# Fitting a minibinder to a phosphotransferase EIIA protein

How can one small protein satisfy a surface where greasy side chains lie beside an arginine, exposed backbone and a run of aspartates? Covering nonpolar groups is generally favourable, but polar groups stripped of water need new partners. This is the problem posed by our target, an EIIA 2 family protein of the phosphoenolpyruvate-dependent sugar phosphotransferase system from Gammaproteobacteria.

Target sequence: MAALPVDRSEVLTYIGNEMLAKGVVHDTWPQALIAREAEFPTGIMLEQHAIAIPHCEAIHAKSSAIYLLRPTNKVHFQQADDDNDVAVSLVIALIVENPQQQLKLLRCLFGKLQQPDIVETLITLPETQLKEYFTKYVLDSDE

Starting minibinder, 64 residues: DDIEMFIEIALEQLAQTDSPRMRMILRFILRIGEKQLKRFIKRLVPGSPEHRRFVALLRRVEAQ

The predicted pose of the binder on its target:
């Protein structure tokens, strides 16, 4: 029985533990993620839904990865471009190895996630299909 | 230093692309980076070489 995270702190802690277990981050990454989100919030209101893209300094990464988490109930994150909160439906955690990789991922994400049907699909698709869909239609479908 | 390199690369890409869609995406990314850069600059010693370098970078971002 895994309790799903219900607030921002629990979401980030859960993601930190998952990435440690997968061996893709150093022991310092989970706390760095929490600290970075508190200082530099990543909540973003898109056309119909809000997302968050938590990430932290590349020094904490062992290898690159992306983790998708769909909270059962929307979770509040502070917006990246103002002090207001948004209720996010999808959390996309980025494990990046350098700033160039980070920029490439963000360009790709913002280029695709402006399409409301892609975001809607990411939020509603059966969980077992989510990784394949994201890889094919968000990461691989264009530059 | 991650933020400095990130912003430098974004500025270079913005200067080199004429795609309106990509320019819009890069400007959005730079607006977020601008806020982060302002917060980082507040932690630097005023008048230091590092402070001057990051203030100059911020002015380049603001010109976009």
């Amino acid at each position: 029985m895994a309790a799903l995270p219900v607030d921002r702190s629990e979401v980030l802690t859960y993601i930190g533990n998952e990435m440690l277990a997968k061996g893709v981050v150093h022991d310092t990454w989970p706390q760095a993620l929490i600290a970075r989100e508190a200082e530099f919030p990543t909540g973003i209101m898109l056309e119909q839904h809000a997302i968050a893209i938590p990430h932290c300094e590349a020094i904490h990464a062992k290898s690159s990865a992306i983790y998708l988490l769909r909270p059962t109930n929307k979770v509040h994150f502070q917006q990246a471009d103002d002090d207001n909160d948004v209720a996010v439906s999808l959390v996309i955690a980025l494990i990046v190895e350098n700033p160039q990789q980070q920029l490439k991922l963000l360009r790709c994400l913002f280029g695709k996630l402006q399409q409301p049907d892609i975001v809607e699909t990411l939020i509603t698709l059966p969980e077992t299909q989510l990784k394949e869909y994201f890889t094919k239609y968000v990461l691989d479908s264009d530059e | 230093d991650d933020i400095e390199m990130f912003i430098e690369i974004a500025l270079e890409q913005l200067a080199q692309t004429d795609s309106p869609r990509m320019r819009m995406i890069l400007r959005f990314i730079l607006r977020i980076g601008e806020k982060q850069l302002k917060r980082f600059i507040k932690r630097l010693v005023p008048g230091s070489p590092e402070h001057r370098r990051f203030v100059a970078l911020l002015r380049r971002v603001e010109a976009q």

Every structure here is computed, and every effect on binding is judged from those models rather than measured. Each variant mutates the binder and is built on the best design so far.

## Asp2→Met

Asp2, in the binder's first helix, hydrogen-bonds to the backbone of target Ala58 and touches target Pro99. Would methionine raise or lower binding relative to the start?

Prediction: Lower it, most likely by a lot. No reliable binding arrangement emerges, perhaps because methionine's side chain cannot replace that hydrogen bond.

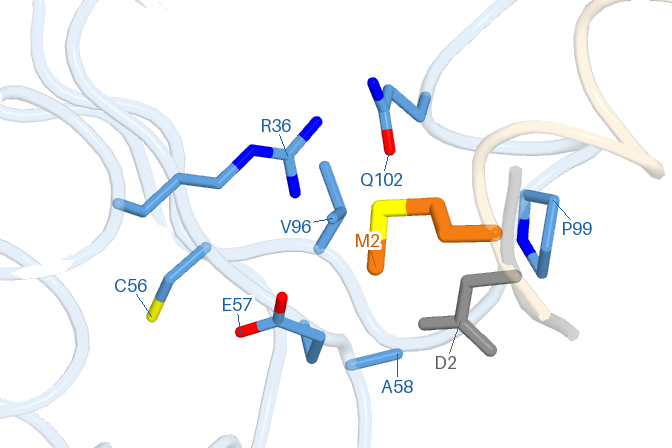
Asp2→Met overlaid on the earlier pose, with the old side chain gray, the new one orange and target residues, including Ala58 and Pro99, blue. Only one of the repeated predictions is pictured each time, with dashes for its possible hydrogen bonds; some don't hold up in repeat predictions, and the text doesn't count them.

## Gln36→Met

Gln36, in the second helix, rests against target Phe40. Is the methionine variant a stronger or weaker binder?

Prediction: Weaker. Methionine keeps the contact, and binder Arg39 adds one with target Pro41, so the contacts do not explain the decline.

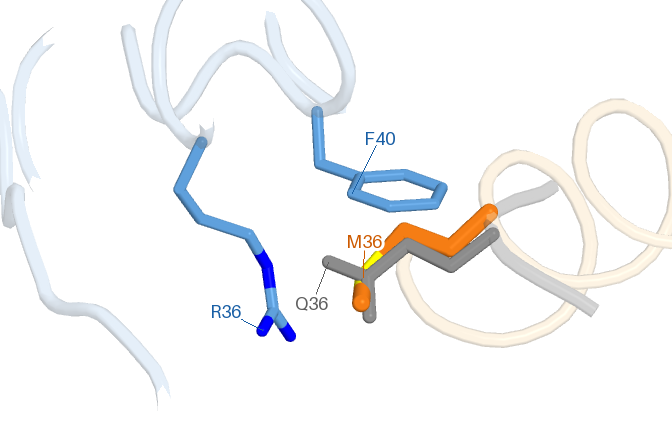
Gln36→Met with target Arg36 and Phe40.

## Phe6→Trp and Ile25→Gln

Phe6, in the first helix, meets target Gln102, Leu103 and Leu106, while Ile25, in the second, meets target Arg107. Does this pair favour or disfavour binding?

Prediction: It disfavours binding. The binder's placement becomes uncertain, and either added bulk or added polarity could be responsible.

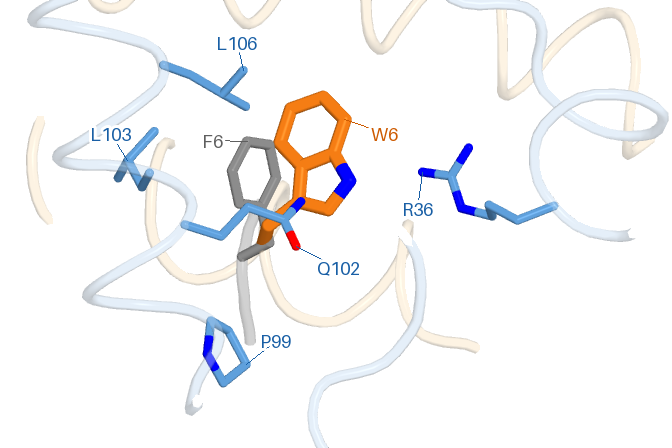
Phe6→Trp with target Gln102, Leu103 and Leu106.

## Ile25→Arg and Phe28→Leu

Ile25 lies against target Arg107, and Phe28, a turn along, against target Phe110. Should these mutations raise or lower binding?

Prediction: Lower it, most likely. The complex is poorly defined. The arginines may repel, or leucine may cover less than the ring does.

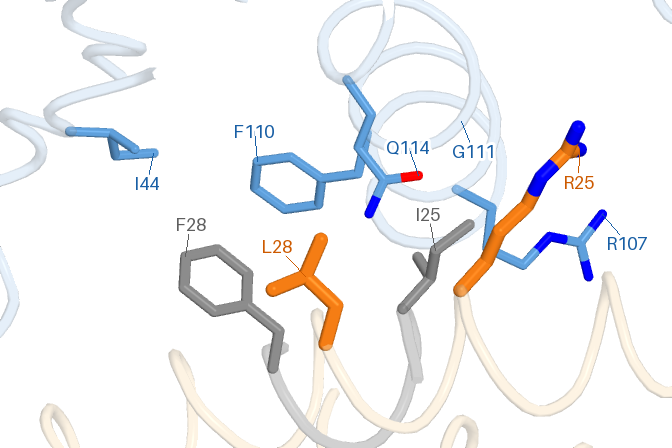
Ile25→Arg and Phe28→Leu with target Arg107 and Phe110.

## Asp2→Phe

Asp2 bonds to the target's backbone at Ala58. Does an aromatic ring here make a stronger or weaker binder?

Prediction: Much weaker. The model finds no convincing fit, plausibly because phenylalanine, like methionine, cannot supply the bond.

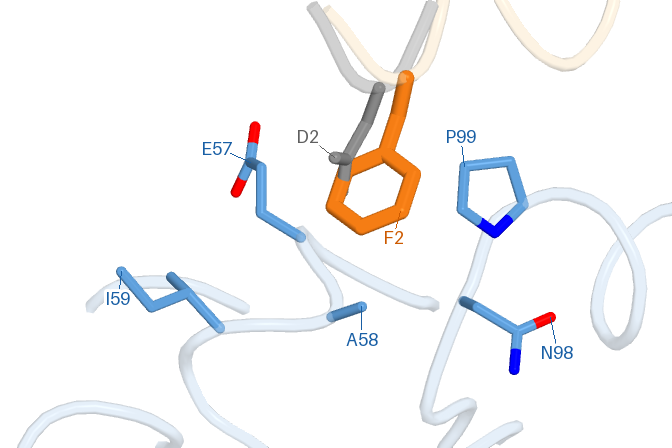
Asp2→Phe overlaid on the earlier pose, with target Ala58 and Pro99.

## Arg21→Met and Arg31→Leu

In the second helix, Arg21 hydrogen-bonds to the backbone of target Gly111, and Arg31 forms a salt bridge with target Asp81. Do nonpolar replacements favour or disfavour binding?

Prediction: They strongly disfavour it. No dependable complex results. Lost polar pairing is a likely cause, though we cannot say which arginine matters more.

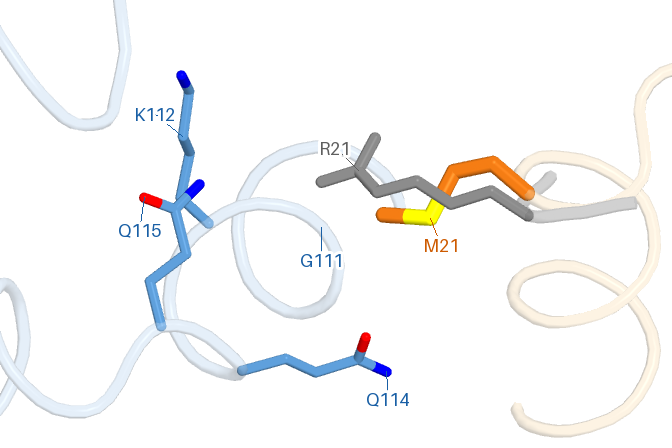
Arg21→Met overlaid on the earlier pose, with target Gly111.

## Asp2→His and Gln36→Leu

Asp2 contacts target Ala58 and Pro99, and Gln36 contacts target Phe40. Would you expect this pair to raise or lower binding?

Prediction: Lower it, probably sharply. The docking is uncertain. Each position has already fared poorly when mutated alone, so both may contribute.

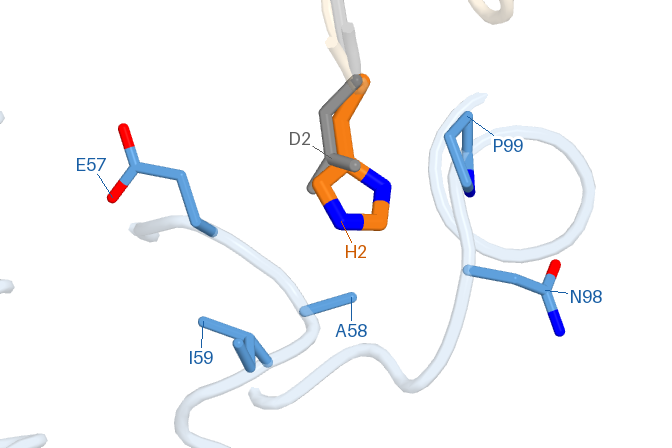
Asp2→His overlaid on the earlier pose, with target Ala58 and Pro99.

## Ile9→Leu

Ile9, in the first helix, touches target Pro99, Gln100 and Leu103. Does its isomer give a stronger or weaker binder?

Prediction: Stronger, and Leu9 is carried forward. It keeps target Pro99 and Gln100 but leaves Leu103, so extra contact is not the explanation. Leucine's greater preference for helices may be.

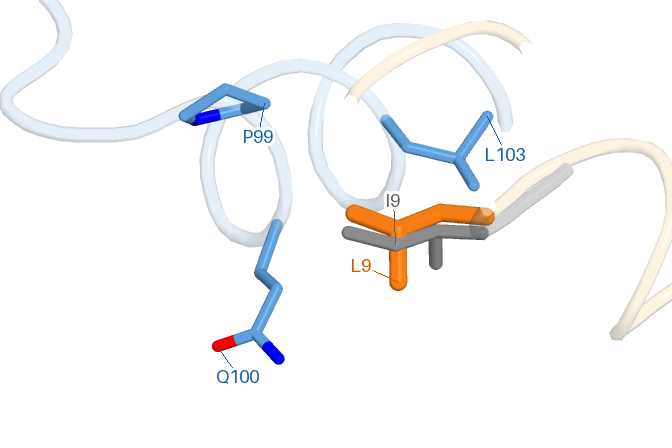
Ile9→Leu with target Pro99, Gln100 and Leu103.

## Phe6→Ile

Phe6 lies across target Gln102, Leu103 and Leu106. Does a smaller hydrophobic residue favour or disfavour binding?

Prediction: It does neither, and Phe6 stays. Isoleucine touches target Pro99 and Gln102, while binder Ile3 reaches target Phe40. These gains may offset the lost leucine contacts.

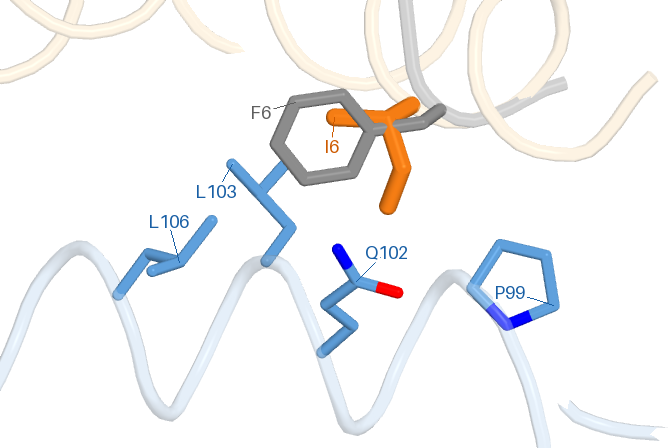
Phe6→Ile with target Pro99, Gln102, Leu103 and Leu106.

## Phe6→Trp

Phe6 still sits against that same target helix. Would a larger ring, this time alone, raise or lower binding?

Prediction: Lower it, most likely steeply. Tryptophan keeps target Gln102 and Leu106 but loses Leu103, and binder Arg39 loses a salt bridge to target Asp83. Since isoleucine gives up Leu103 harmlessly, the likelier cause is bulk shifting the interface.

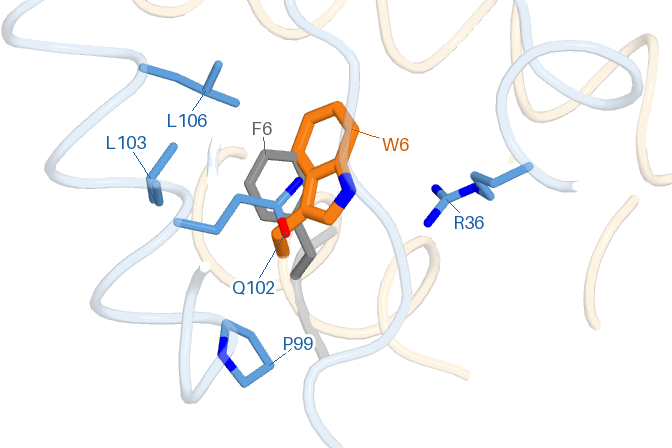
Phe6→Trp with target Gln102, Leu103 and Leu106.

## Ala10→Ile and Ile29→Glu

Ala10, in the first helix, touches target Leu103. Ile29, in the second, nestles among target Leu103, Leu106, Arg107 and Phe110. Is this variant stronger or weaker?

Prediction: Much weaker, with no trustworthy placement. Burying glutamate among nonpolar groups is probably costly despite the nearby arginine, but crowding at position 10 could also matter.

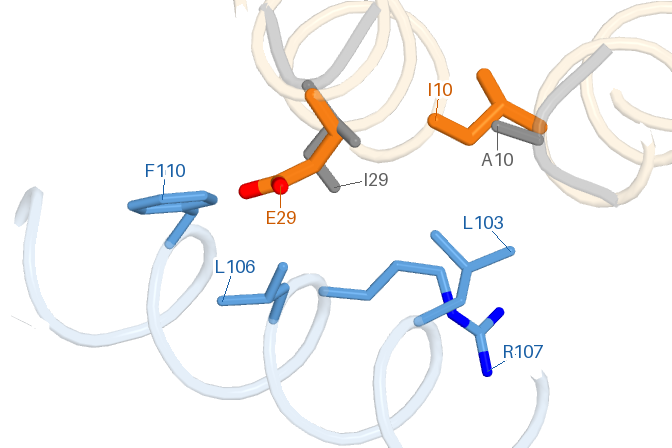
Ala10→Ile and Ile29→Glu overlaid on the earlier pose, with target Leu103, Leu106, Arg107 and Phe110.

## Asp1→Ser and Lys35→Arg

Asp1, at the binder's tip, has no lasting target contact. Lys35, in the second helix, touches target Asp81 and Asp82 and pairs with Asp83. Do these mutations favour or disfavour binding?

Prediction: They favour it, and both are kept. Arg35 retains those contacts and hydrogen-bonds to the backbone of target Ala80 and Asp82. Binder Ile3 gains target Phe40, and binder Phe28 gains target Ile44. Arginine's broad array of hydrogen-bond donors plausibly suits this acidic loop, although serine's share cannot be separated.

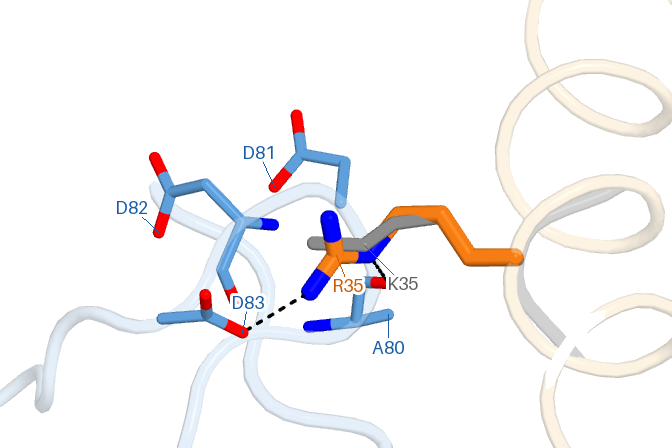
Lys35→Arg with target Ala80, Asp81, Asp82 and Asp83.

## Phe40→Ile

The binder's own Phe40, in the second helix, touches the target's Phe40. Would isoleucine raise or lower binding relative to the best design so far?

Prediction: Raise it, most likely, and Ile40 is carried forward. The contact persists, and distant binder Asp2 gains a backbone hydrogen bond with target Glu57. A smaller side chain may let the binder settle better.

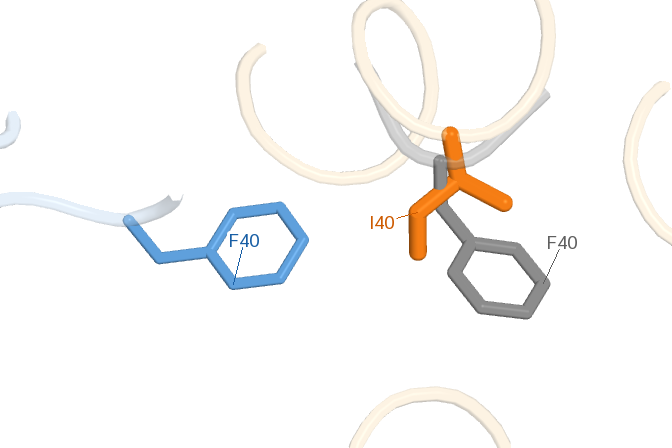
Binder Phe40→Ile with target Phe40.

## Gln13→Ile

Gln13, in the first helix, touches target Leu103 and hydrogen-bonds to target Arg107. Is the isoleucine variant stronger or weaker?

Prediction: Much weaker. The binder has no well-defined position, possibly because isoleucine deprives the arginine of a polar partner.

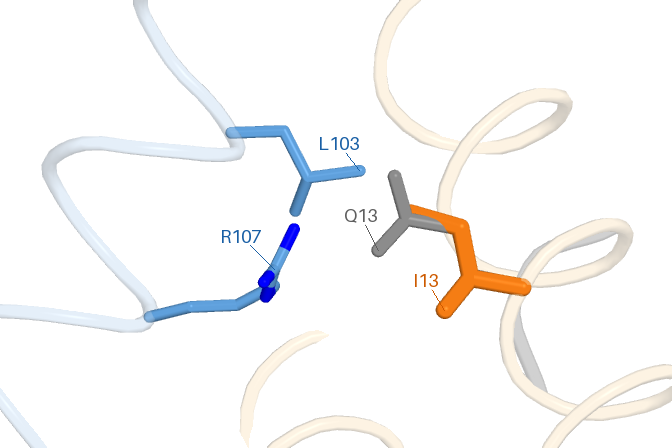
Gln13→Ile overlaid on the earlier pose, with target Leu103 and Arg107.

## Gln13→Trp and Arg43→Lys

Gln13 bonds to target Arg107, while Arg43, late in the second helix, forms a salt bridge with target Glu39. Does this pair favour or disfavour binding?

Prediction: It strongly disfavours binding. Lysine keeps the bridge. Tryptophan touches target Leu103, Lys104 and Arg107 without the hydrogen bond, and binder Asp2 loses its bond to target Glu57. Suspicion falls on tryptophan, though it is not tested alone.

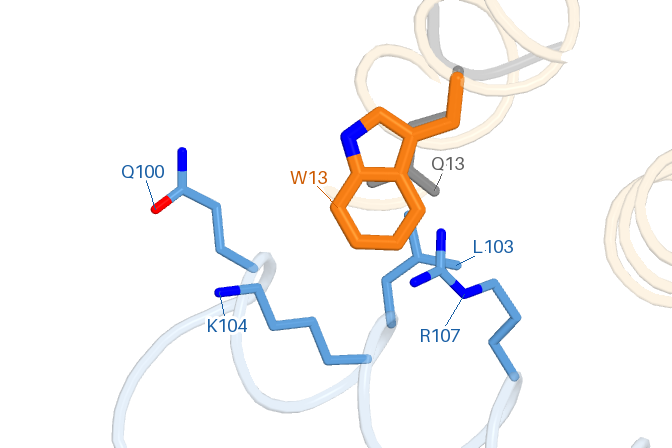
Gln13→Trp with target Leu103, Lys104 and Arg107.

## Arg43→Asn

Arg43 pairs with target Glu39. Should a short, neutral residue raise or lower binding?

Prediction: Neither; binding is likely unchanged, and Arg43 stays. Asparagine makes no persistent contact, suggesting that the bridge adds little, as is common for ion pairs exposed to water.

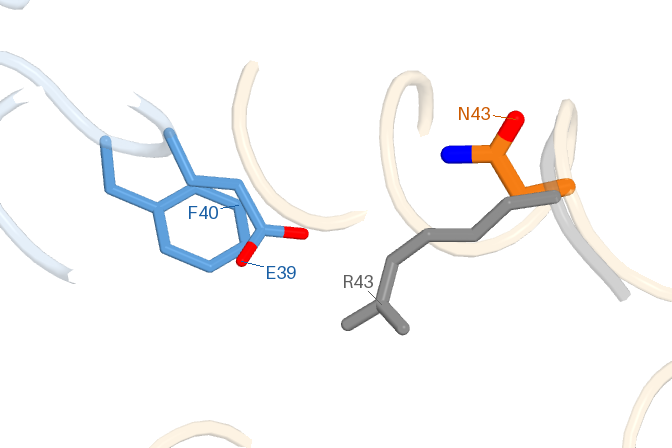
Arg43→Asn with target Glu39 and Phe40.

## Asp2→Leu

Asp2 now hydrogen-bonds with target Glu57 and Ala58, yet sits near Glu57's like charge. Does uncharged leucine make a stronger or weaker binder?

Prediction: Much weaker. No credible arrangement emerges. Aspartate's hydrogen bonding apparently outweighs any repulsion, and its charge may also stabilise the start of the helix.

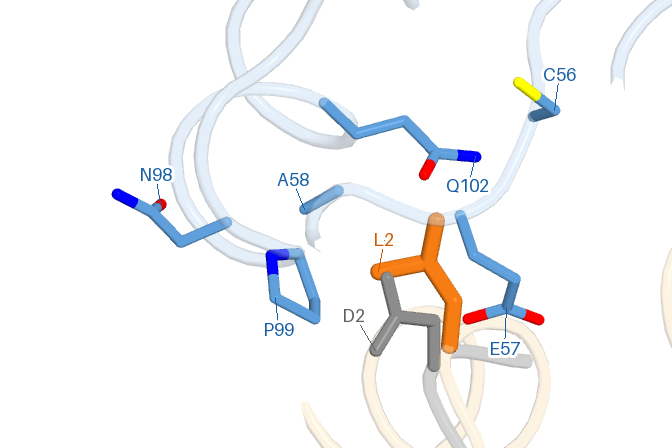
Asp2→Leu overlaid on the earlier pose, with target Glu57, Ala58 and Pro99.

## Gln36→Gly

Gln36 leans on target Phe40. Does removing its side chain favour or disfavour binding?

Prediction: It disfavours binding. Glycine only grazes the ring, binder Ile3 loses it, and binder Asp2 loses its bond to target Glu57. Poorer packing or a floppier helix may contribute, though methionine's result suggests that contact alone is not enough.

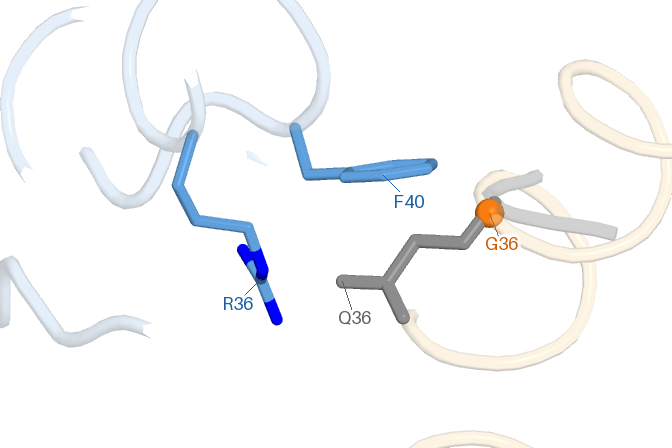
Gln36→Gly with target Arg36 and Phe40.

## What does this target want?

The best design overall carries Asp1→Ser, Ile9→Leu, Lys35→Arg and Phe40→Ile. Its interface is confidently modelled, and it is predicted to bind far better than the start.

Final sequence: SDIEMFIELALEQLAQTDSPRMRMILRFILRIGERQLKRIIKRLVPGSPEHRRFVALLRRVEAQ

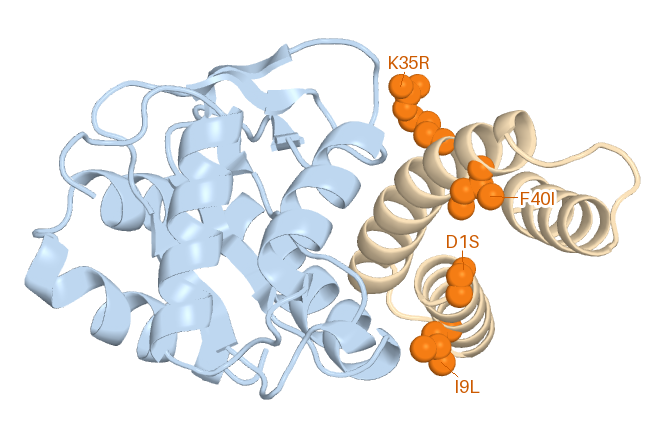
The final complex, with the target pale blue, the binder pale orange and side chains that differ from the start as orange spheres.

The predictions favour a mostly nonpolar face against the target helix running from Pro99 through Phe110. On the binder, that means phenylalanine or isoleucine at position 6, leucine at 9 and, judging only from paired mutations, retaining Ala10, Ile25, Phe28 and Ile29. Against target Phe40, they prefer binder Gln36 and Ile40.

They also favour specific polar partners: binder Asp2 for the backbone of target Ala58, and binder Gln13 for target Arg107. Paired mutations further support arginines at binder positions 31 and 35 for the target's aspartate loop, and at 21 for target Gly111. The salt bridge from position 43 appears dispensable.

The models argue against tryptophan at position 6, methionine or glycine at 36, probably charge at 29, and especially greasy replacements for Asp2 or Gln13. They favour keeping hydrogen-bonding side chains at those last two positions, even though both border nonpolar parts of the target.